Designing a minibinder for an alkyl hydroperoxide reductase family protein

The target is an alkyl hydroperoxide reductase subunit C/thiol specific antioxidant domain-containing protein from Cytophagales. Its sequence, which may cover just one domain, is: MMRRGLLIFFIGGILSSGFAQSPEIENIQLKDLRNKSVSISAKDKSAVIIFMGTDCPITQKYVSRIKEIVGKFSSTTDFYGVFPNQFSIKEIKRFRKDYKLSIHFLRDEKMELAHSLKATVTPEVFLIDAGGQLQYQGAIDNWFYELGKYRLNTTEQYLIDALTALNNGEQPPVKHTEAIGCFIQMSHEMKHH

The binder is a 63-residue minibinder that starts as: EEHESEEELRRRLRRQMKEFLVVARRQGVPEGHAKLSLRRFKRLFENGRYDEADKFLSMYYNQ

Predicted starting complex, target first:
Amino acid sequence: MMRRGLLIFFIGGILSSGFAQSPEIENIQLKDLRNKSVSISAKDKSAVIIFMGTDCPITQKYVSRIKEIVGKFSSTTDFYGVFPNQFSIKEIKRFRKDYKLSIHFLRDEKMELAHSLKATVTPEVFLIDAGGQLQYQGAIDNWFYELGKYRLNTTEQYLIDALTALNNGEQPPVKHTEAIGCFIQMSHEMKHH
Amino acid sequence: EEHESEEELRRRLRRQMKEFLVVARRQGVPEGHAKLSLRRFKRLFENGRYDEADKFLSMYYNQ
């Protein structure tokens, strides 16, 4: 008589607080440089999403630092340069060629990713761990402290510290900062079914 | 408290935009990207967004 297998799990009072909001970015369609629909997935590796603008002086200044970070973390992290739809694929191709930045370049044609992540400026970064959890968002570092003004020496390495912590199985020491950058033009009339 | 008039600001921004490609090249900005940035600055100016144009141009003129 094995009719009474009772497996009752009762989990009272466990609050999964302390994790950042987990946006469902896997369902968001972006365009690659061949104008094909693709999505970002963070299944086997963490993903860094960097909102970028081809005409943004702050984005342009950050390219060398982005290259350094990619060089350090590409074995454990996929890097995505995401351009708001105000930038054409032709402009994005030119940016990639001129700066020789070897990451995945995508266009947020419908602005759905920017809206979902609440991105406001370029450059702004979003670190998604392999479980799909948002672990860090904001500035790459504290180089800029005001629009048009930057430090001689950067003293806080927000994205590097977050990536290092994840690689050590730890939580990022800083989970959110305010990025300084060029405003992203958001559409309020974009309707998708 | 010294305040640049809007007319004085417009004249300065026009001058800075005319000189921009030379200034950007001196700072190592690729010419194609300097042209894209200049196009953005001119559009901001044409739309009356003078303070925003000024803040971006200041990255190249006075730090």
């Amino acid at each position: 008589m094995m009719r009474r297998g009772l497996l009752i799990f009762f989990i009272g009072g466990i609050l999964s607080s302390g994790f950042a909001q987990s946006p469902e970015i896997e369902n968001i369609q972006l365009k690659d440089l061949r104008n094909k629909s693709v999505s970002i997935s963070a299944k086997d590796k963490s993903a860094v999403i960097i909102f970028m603008g081809t005409d943004c002086p702050i984005t342009q200044k950050y390219v060398s630092r982005i290259k350094e970070i990619v060089g350090k973390f590409s074995s454990t992290t996929d890097f995505y340069g995401v351009f708001p739809n105000q930038f054409s694929i032709k402009e994005i191709k030119r940016f990639r060629k001129d700066y020789k930045l070897s990451i995945h370049f995508l266009r947020d044609e419908k602005m759905e990713l920017a809206h979902s992540l609440k991105a406001t400026v370029t450059p702004e970064v979003f670190l998604i761990d392999a479980g799909g959890q948002l672990q860090y968002q904001g500035a790459i570092d504290n180089w800029f402290y005001e629009l048009g003004k930057y430090r001689l020496n950067t003293t806080e390495q927000y994205l590097i510290d977050a990536l290092t912590a994840l690689n050590n199985g730890e939580q990022p020491p800083v989970k959110h900062t305010e990025a300084i950058g060029c405003f992203i033009q958001m559409s309020h009339e974009m309707k998708h079914h | 408290e010294e305040h640049e008039s809007e007319e004085e600001l417009r004249r300065r921004l026009r001058r800075q935009m005319k000189e921009f490609l030379v200034v950007a090249r001196r700072q190592g900005v690729p010419e194609g990207h300097a042209k894209l940035s200049l196009r953005r600055f001119k559009r901001l100016f044409e739309n009356g967004r003078y303070d925003e144009a000024d803040k971006f141009l200041s990255m190249y003129y006075n730090q």

The target's site combines helical residues, including Pro57, Ile58, Gln60, Phe95, Asp98 and Tyr99, with loops bearing Asp55, Phe144, Leu147 and Cys182. The binder faces it mainly with its second and third helices. All structures and outcomes here come from predictions of the interface, and none has been checked by experiment. Each variant is made from and compared with the working design, the best one so far.

What does Ser37Lys do in the binder's second helix? Computed binding goes down. Ser37 hydrogen-bonds to the target's Gln60 and the backbone of Asp55, whereas the lysine variant cannot be placed reliably. A long side chain may not fit so near the target's backbone.

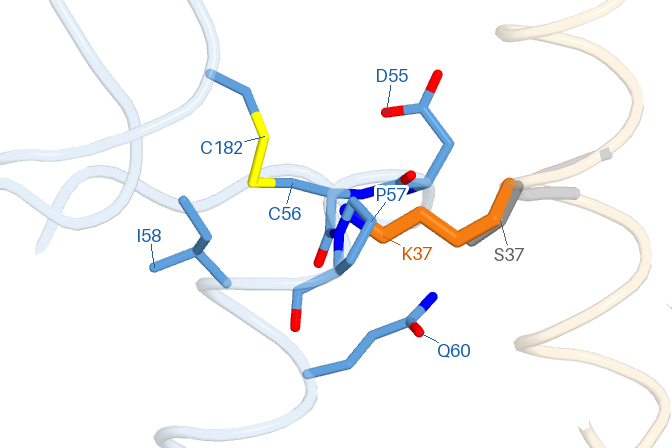
Ser37Lys laid onto the earlier pose, with the old side chain gray, the new one orange, and target residues including Asp55 and Gln60 blue. These views use one predicted model apiece and draw its polar contacts as dashes; the text counts only contacts that most of the models share.

How does Ser37Arg fare at the same position? It is a poorer predicted binder, with no dependable placement. Arginine can donate hydrogen bonds, but is probably too long to reproduce those of serine.

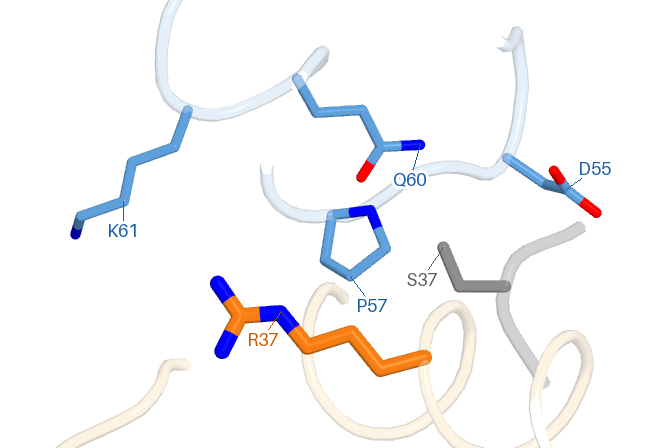
Ser37Arg with target Asp55, Pro57, Gln60 and Lys61.

What about Arg39Gln together with Phe41Leu, both in the second helix? The pair is expected to reduce affinity. It removes the charge behind Arg39's salt bridge to target Glu91 and the ring that rests on target Pro57. The new pose is uncertain, and neither replacement can be blamed alone.

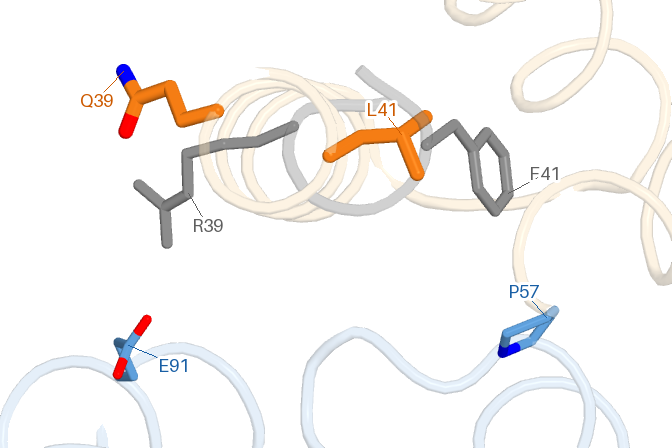
Arg39Gln and Phe41Leu with target Pro57 and Glu91.

What follows from Arg40Trp in that helix? It is computed to be unfavorable. Arg40 lies against target Asp55 and forms a salt bridge with it. Tryptophan gives up that charge pairing, and no trustworthy pose shows anything gained in return.

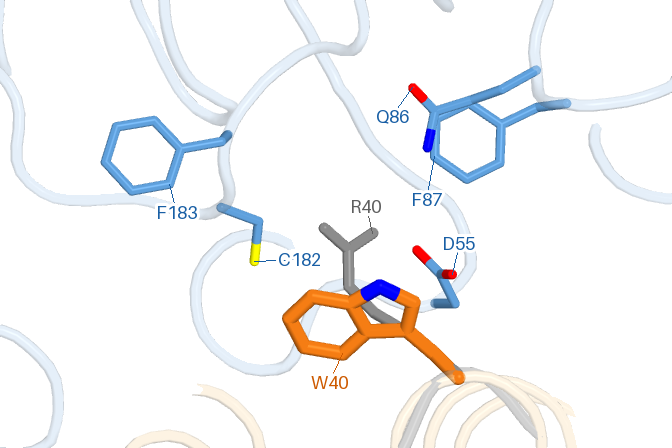
Arg40Trp laid onto the earlier pose, near target Asp55, Cys182 and Phe183.

And Arg40Tyr? Computed binding goes up sharply, and this becomes the working design. Tyr40 keeps contact with target Asp55 and also reaches Pro57 and Cys182. Elsewhere, binder Met59 loses target Ile58, and binder Tyr60 loses target Pro57. The wider packing appears to outweigh these losses and the missing salt bridge, perhaps because a single ring fits where tryptophan is too bulky.

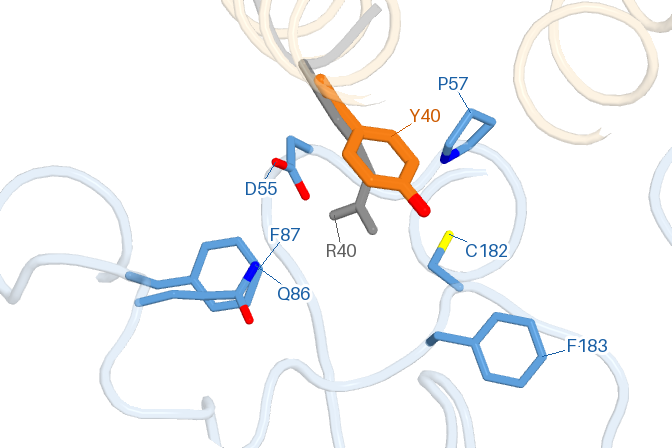
Arg40Tyr with target Asp55, Pro57, Cys182 and Phe183.

How do Arg39His and Tyr40Val perform together? They make a much poorer predicted binder that has no reliable pose. Arginine's salt bridge to target Glu91 is given up, and valine is probably too short to span the surface Tyr40 covers. Either loss could contribute.

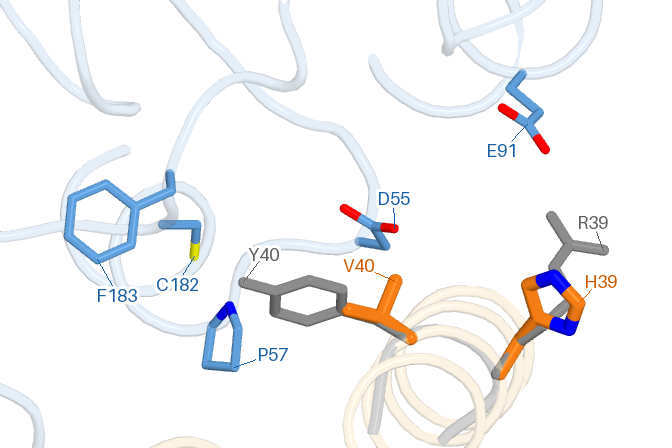
Tyr40Val and Arg39His laid onto the earlier pose, near target Asp55, Pro57, Glu91 and Cys182.

What happens with Met59Asp in the third helix? Computed binding falls steeply. Met59 nestles against the target's Pro57, Lys61, Phe144 and Gly148, while the aspartate variant finds no convincing placement. Burying a short, charged side chain on this largely nonpolar patch is likely costly, even with Lys61 nearby.

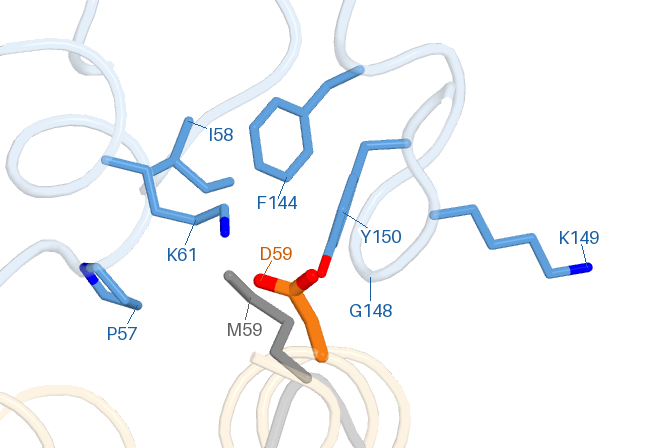
Met59Asp with target Pro57, Lys61, Phe144 and Gly148.

What is the effect of Glu52Gln with Phe56Tyr, also in the third helix? The combination is expected to reduce affinity greatly. Glu52 leans on target Leu147, whereas Gln52 only grazes Leu147 and Phe183. Tyr56 keeps phenylalanine's target partners, Pro57, Ile58, Leu147 and Cys182. These contacts hardly explain so large a drop. A hydroxyl in nonpolar surroundings is one possible cause, but it is not tested alone.

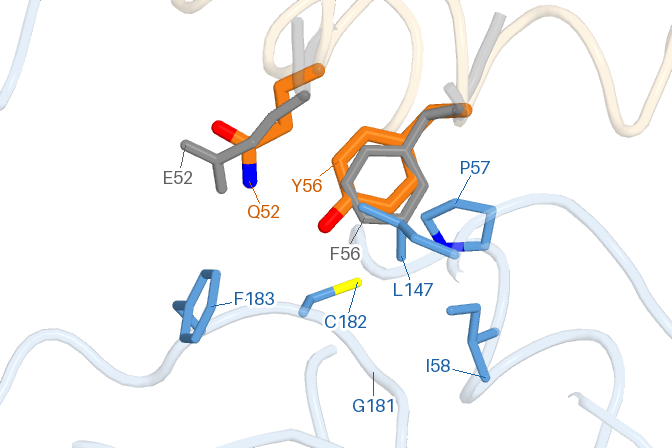
Phe56Tyr and Glu52Gln with target Pro57, Ile58, Leu147, Cys182 and Phe183.

What comes of pairing Leu36Ala in the second helix with Phe56Leu? The result is a far better predicted binder, and both replacements join the working design. Leu36 touches target Thr54 and Asp55, while Ala36 keeps only Asp55. Leu56 holds target Ile58 and Leu147 but lets go of Pro57 and Cys182. Meanwhile, binder Met59 regains Ile58 and binder Tyr60 regains Pro57. Less bulk may let the helices settle more snugly, though this variant cannot say which replacement matters.

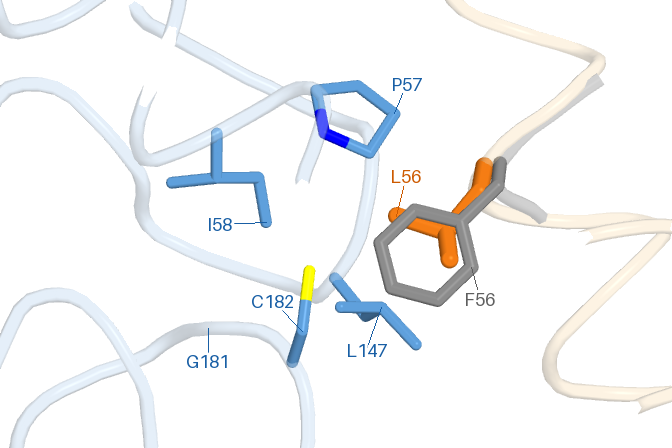
Phe56Leu with target Pro57, Ile58, Leu147 and Cys182.

How about Gly32Pro in the second helix? Computed binding is about the same, so the working design keeps glycine. Proline turns a glancing touch on target Arg94 into fuller packing, which evidently brings little net benefit.

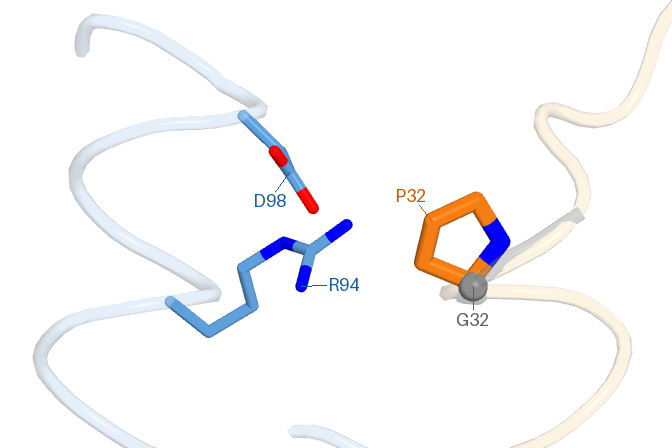
Gly32Pro with target Arg94 and Asp98.

What does Leu56Glu do? It is computed to be strongly unfavorable, and the pose becomes uncertain. Leu56 sits against the target's Ile58 and Leu147, hydrocarbon side chains that presumably cannot compensate a carboxylate for the water it must shed.

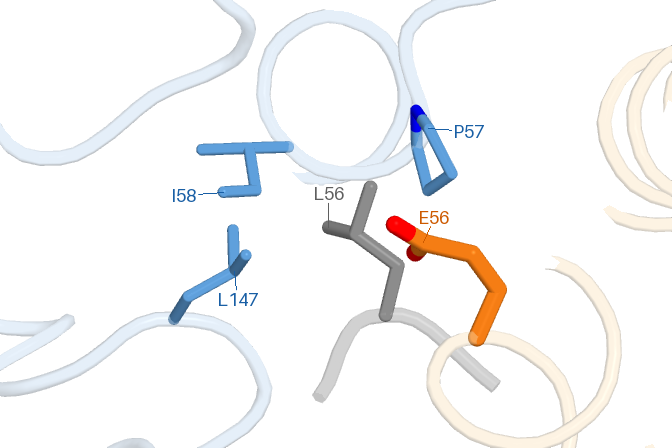
Leu56Glu with target Pro57, Ile58 and Leu147.

Where does His33Gln, in the second helix, lead? It is expected to enhance affinity and is carried forward. In the working design, His33 lies against target Asp98 and Tyr99. Gln33 keeps both, reaches Phe95 and hydrogen-bonds to Asp98, while its backbone bonds to target Gln60. Binder Leu56 also picks up target Pro57, as binder Glu52 loses target Phe183. The flexible amide seems well suited to this mixed aromatic and acidic patch.

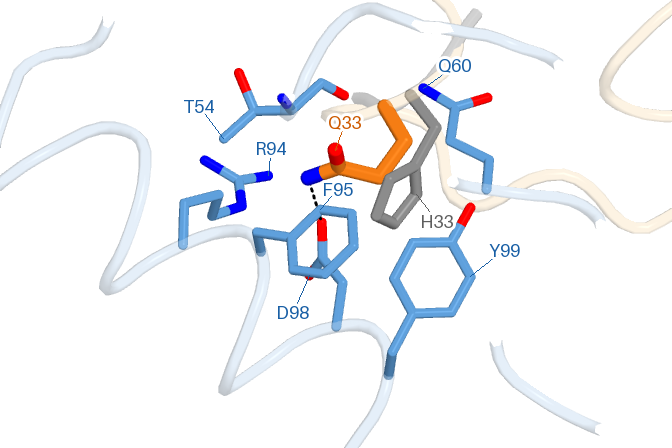
His33Gln with target Gln60, Phe95, Asp98 and Tyr99.

What if Ser37His and Tyr40Asn come together? Computed binding goes down a long way, leaving no credible pose. Histidine may crowd the spot where serine bonds to target Asp55 and Gln60, and asparagine lacks the ring that covers target Pro57 and Cys182. The two effects cannot be separated here.

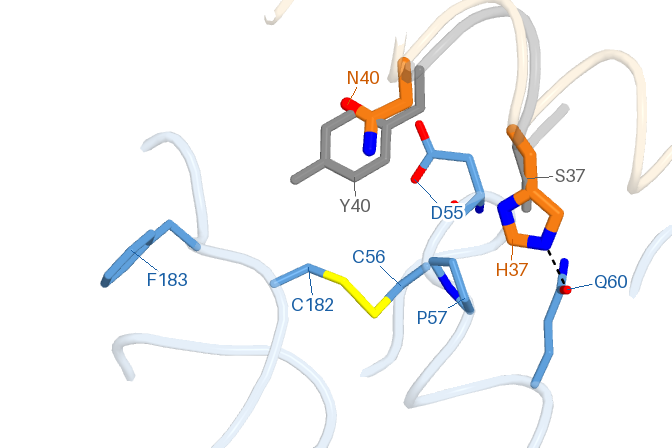
Ser37His and Tyr40Asn with target Asp55, Pro57, Gln60 and Cys182.

How does the reversal Leu56Phe turn out? Predicted affinity is essentially unchanged, and leucine stays. Phenylalanine adds target Cys182 to the contacts with Pro57, Ile58 and Leu147, and binder Met59 gains target Lys61. Since either side chain serves, Leu36Ala may have driven the earlier paired gain, although Gln33 has since altered the setting.

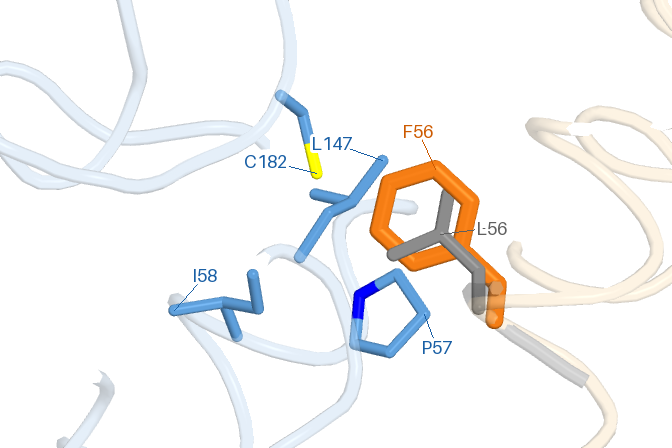
Leu56Phe with target Pro57, Ile58, Leu147 and Cys182.

What does Ser37Arg do in the present working design? It gives a far poorer predicted binder. Arg37 meets target Pro57 and Gln60 and still hydrogen-bonds to Gln60, but the bond to Asp55's backbone is gone. Binder Pro30 parts from target Asp98 and Tyr99, and binder Gln33 loses its backbone bond to Gln60. The long side chain appears to prop this end of the interface open.

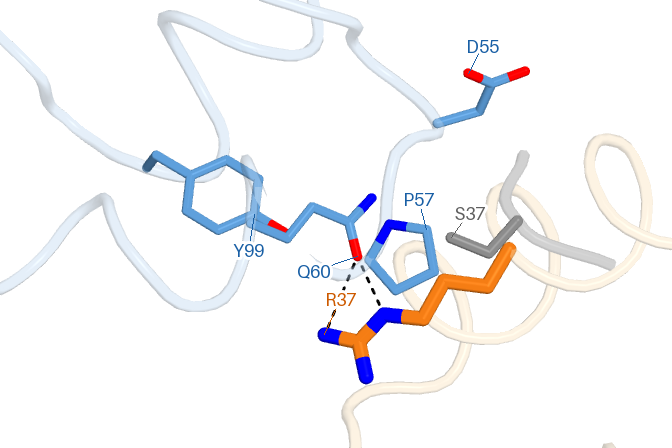
Ser37Arg with target Asp55, Pro57, Gln60 and Tyr99.

And Ser37Val with Phe41Leu? Computed binding stays roughly level, and neither replacement is kept. Val37 trades serine's hydrogen bonds for packing against target Pro57, while Leu41 loses phenylalanine's hold on Pro57 and makes no consistent contact. The effects might offset each other, but the result suggests that small size matters more at position 37 than hydrogen bonding.

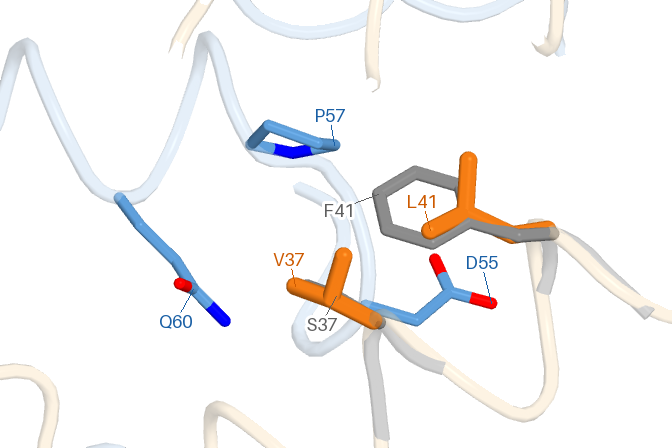
Ser37Val and Phe41Leu with target Asp55, Pro57 and Gln60.

The best design overall carries His33Gln, Leu36Ala, Arg40Tyr and Phe56Leu. It has a confidently modelled interface and is a far better predicted binder than the start. Its sequence is: EEHESEEELRRRLRRQMKEFLVVARRQGVPEGQAKASLRYFKRLFENGRYDEADKLLSMYYNQ

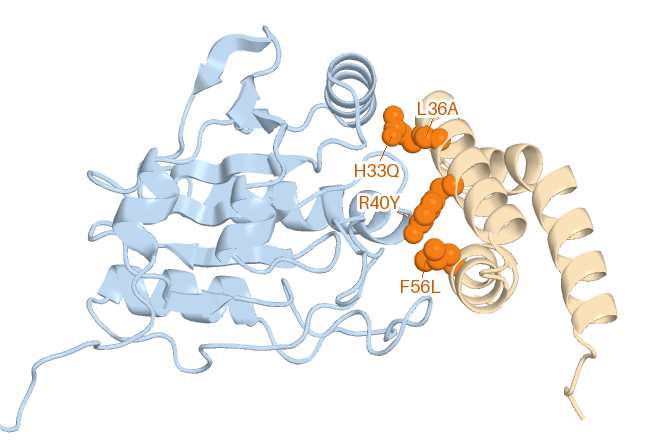
The whole final complex, with the target pale blue, the binder pale orange and the side chains that differ from the start as orange spheres.

What, then, does this target want from a binder? The predictions favor nonpolar cover around its Pro57, Ile58 and Leu147. On the binder's third helix, that means leucine or phenylalanine at 56 and methionine at 59, supported by Glu52, Lys55 and Tyr60. On the second helix, they favor tyrosine at 40 across target Asp55, Pro57 and Cys182, glutamine at 33 beside target Phe95, Asp98 and Tyr99, and a small residue at 37 and probably at 36. Target Asp55 still has a salt bridge in the final model, supplied by binder Arg43. The predictions disfavor long, positively charged side chains at 37, tryptophan at 40, and acidic residues at 56 or 59. Shrinking Tyr40 or replacing Arg39 also looks risky, though that evidence comes only from paired replacements.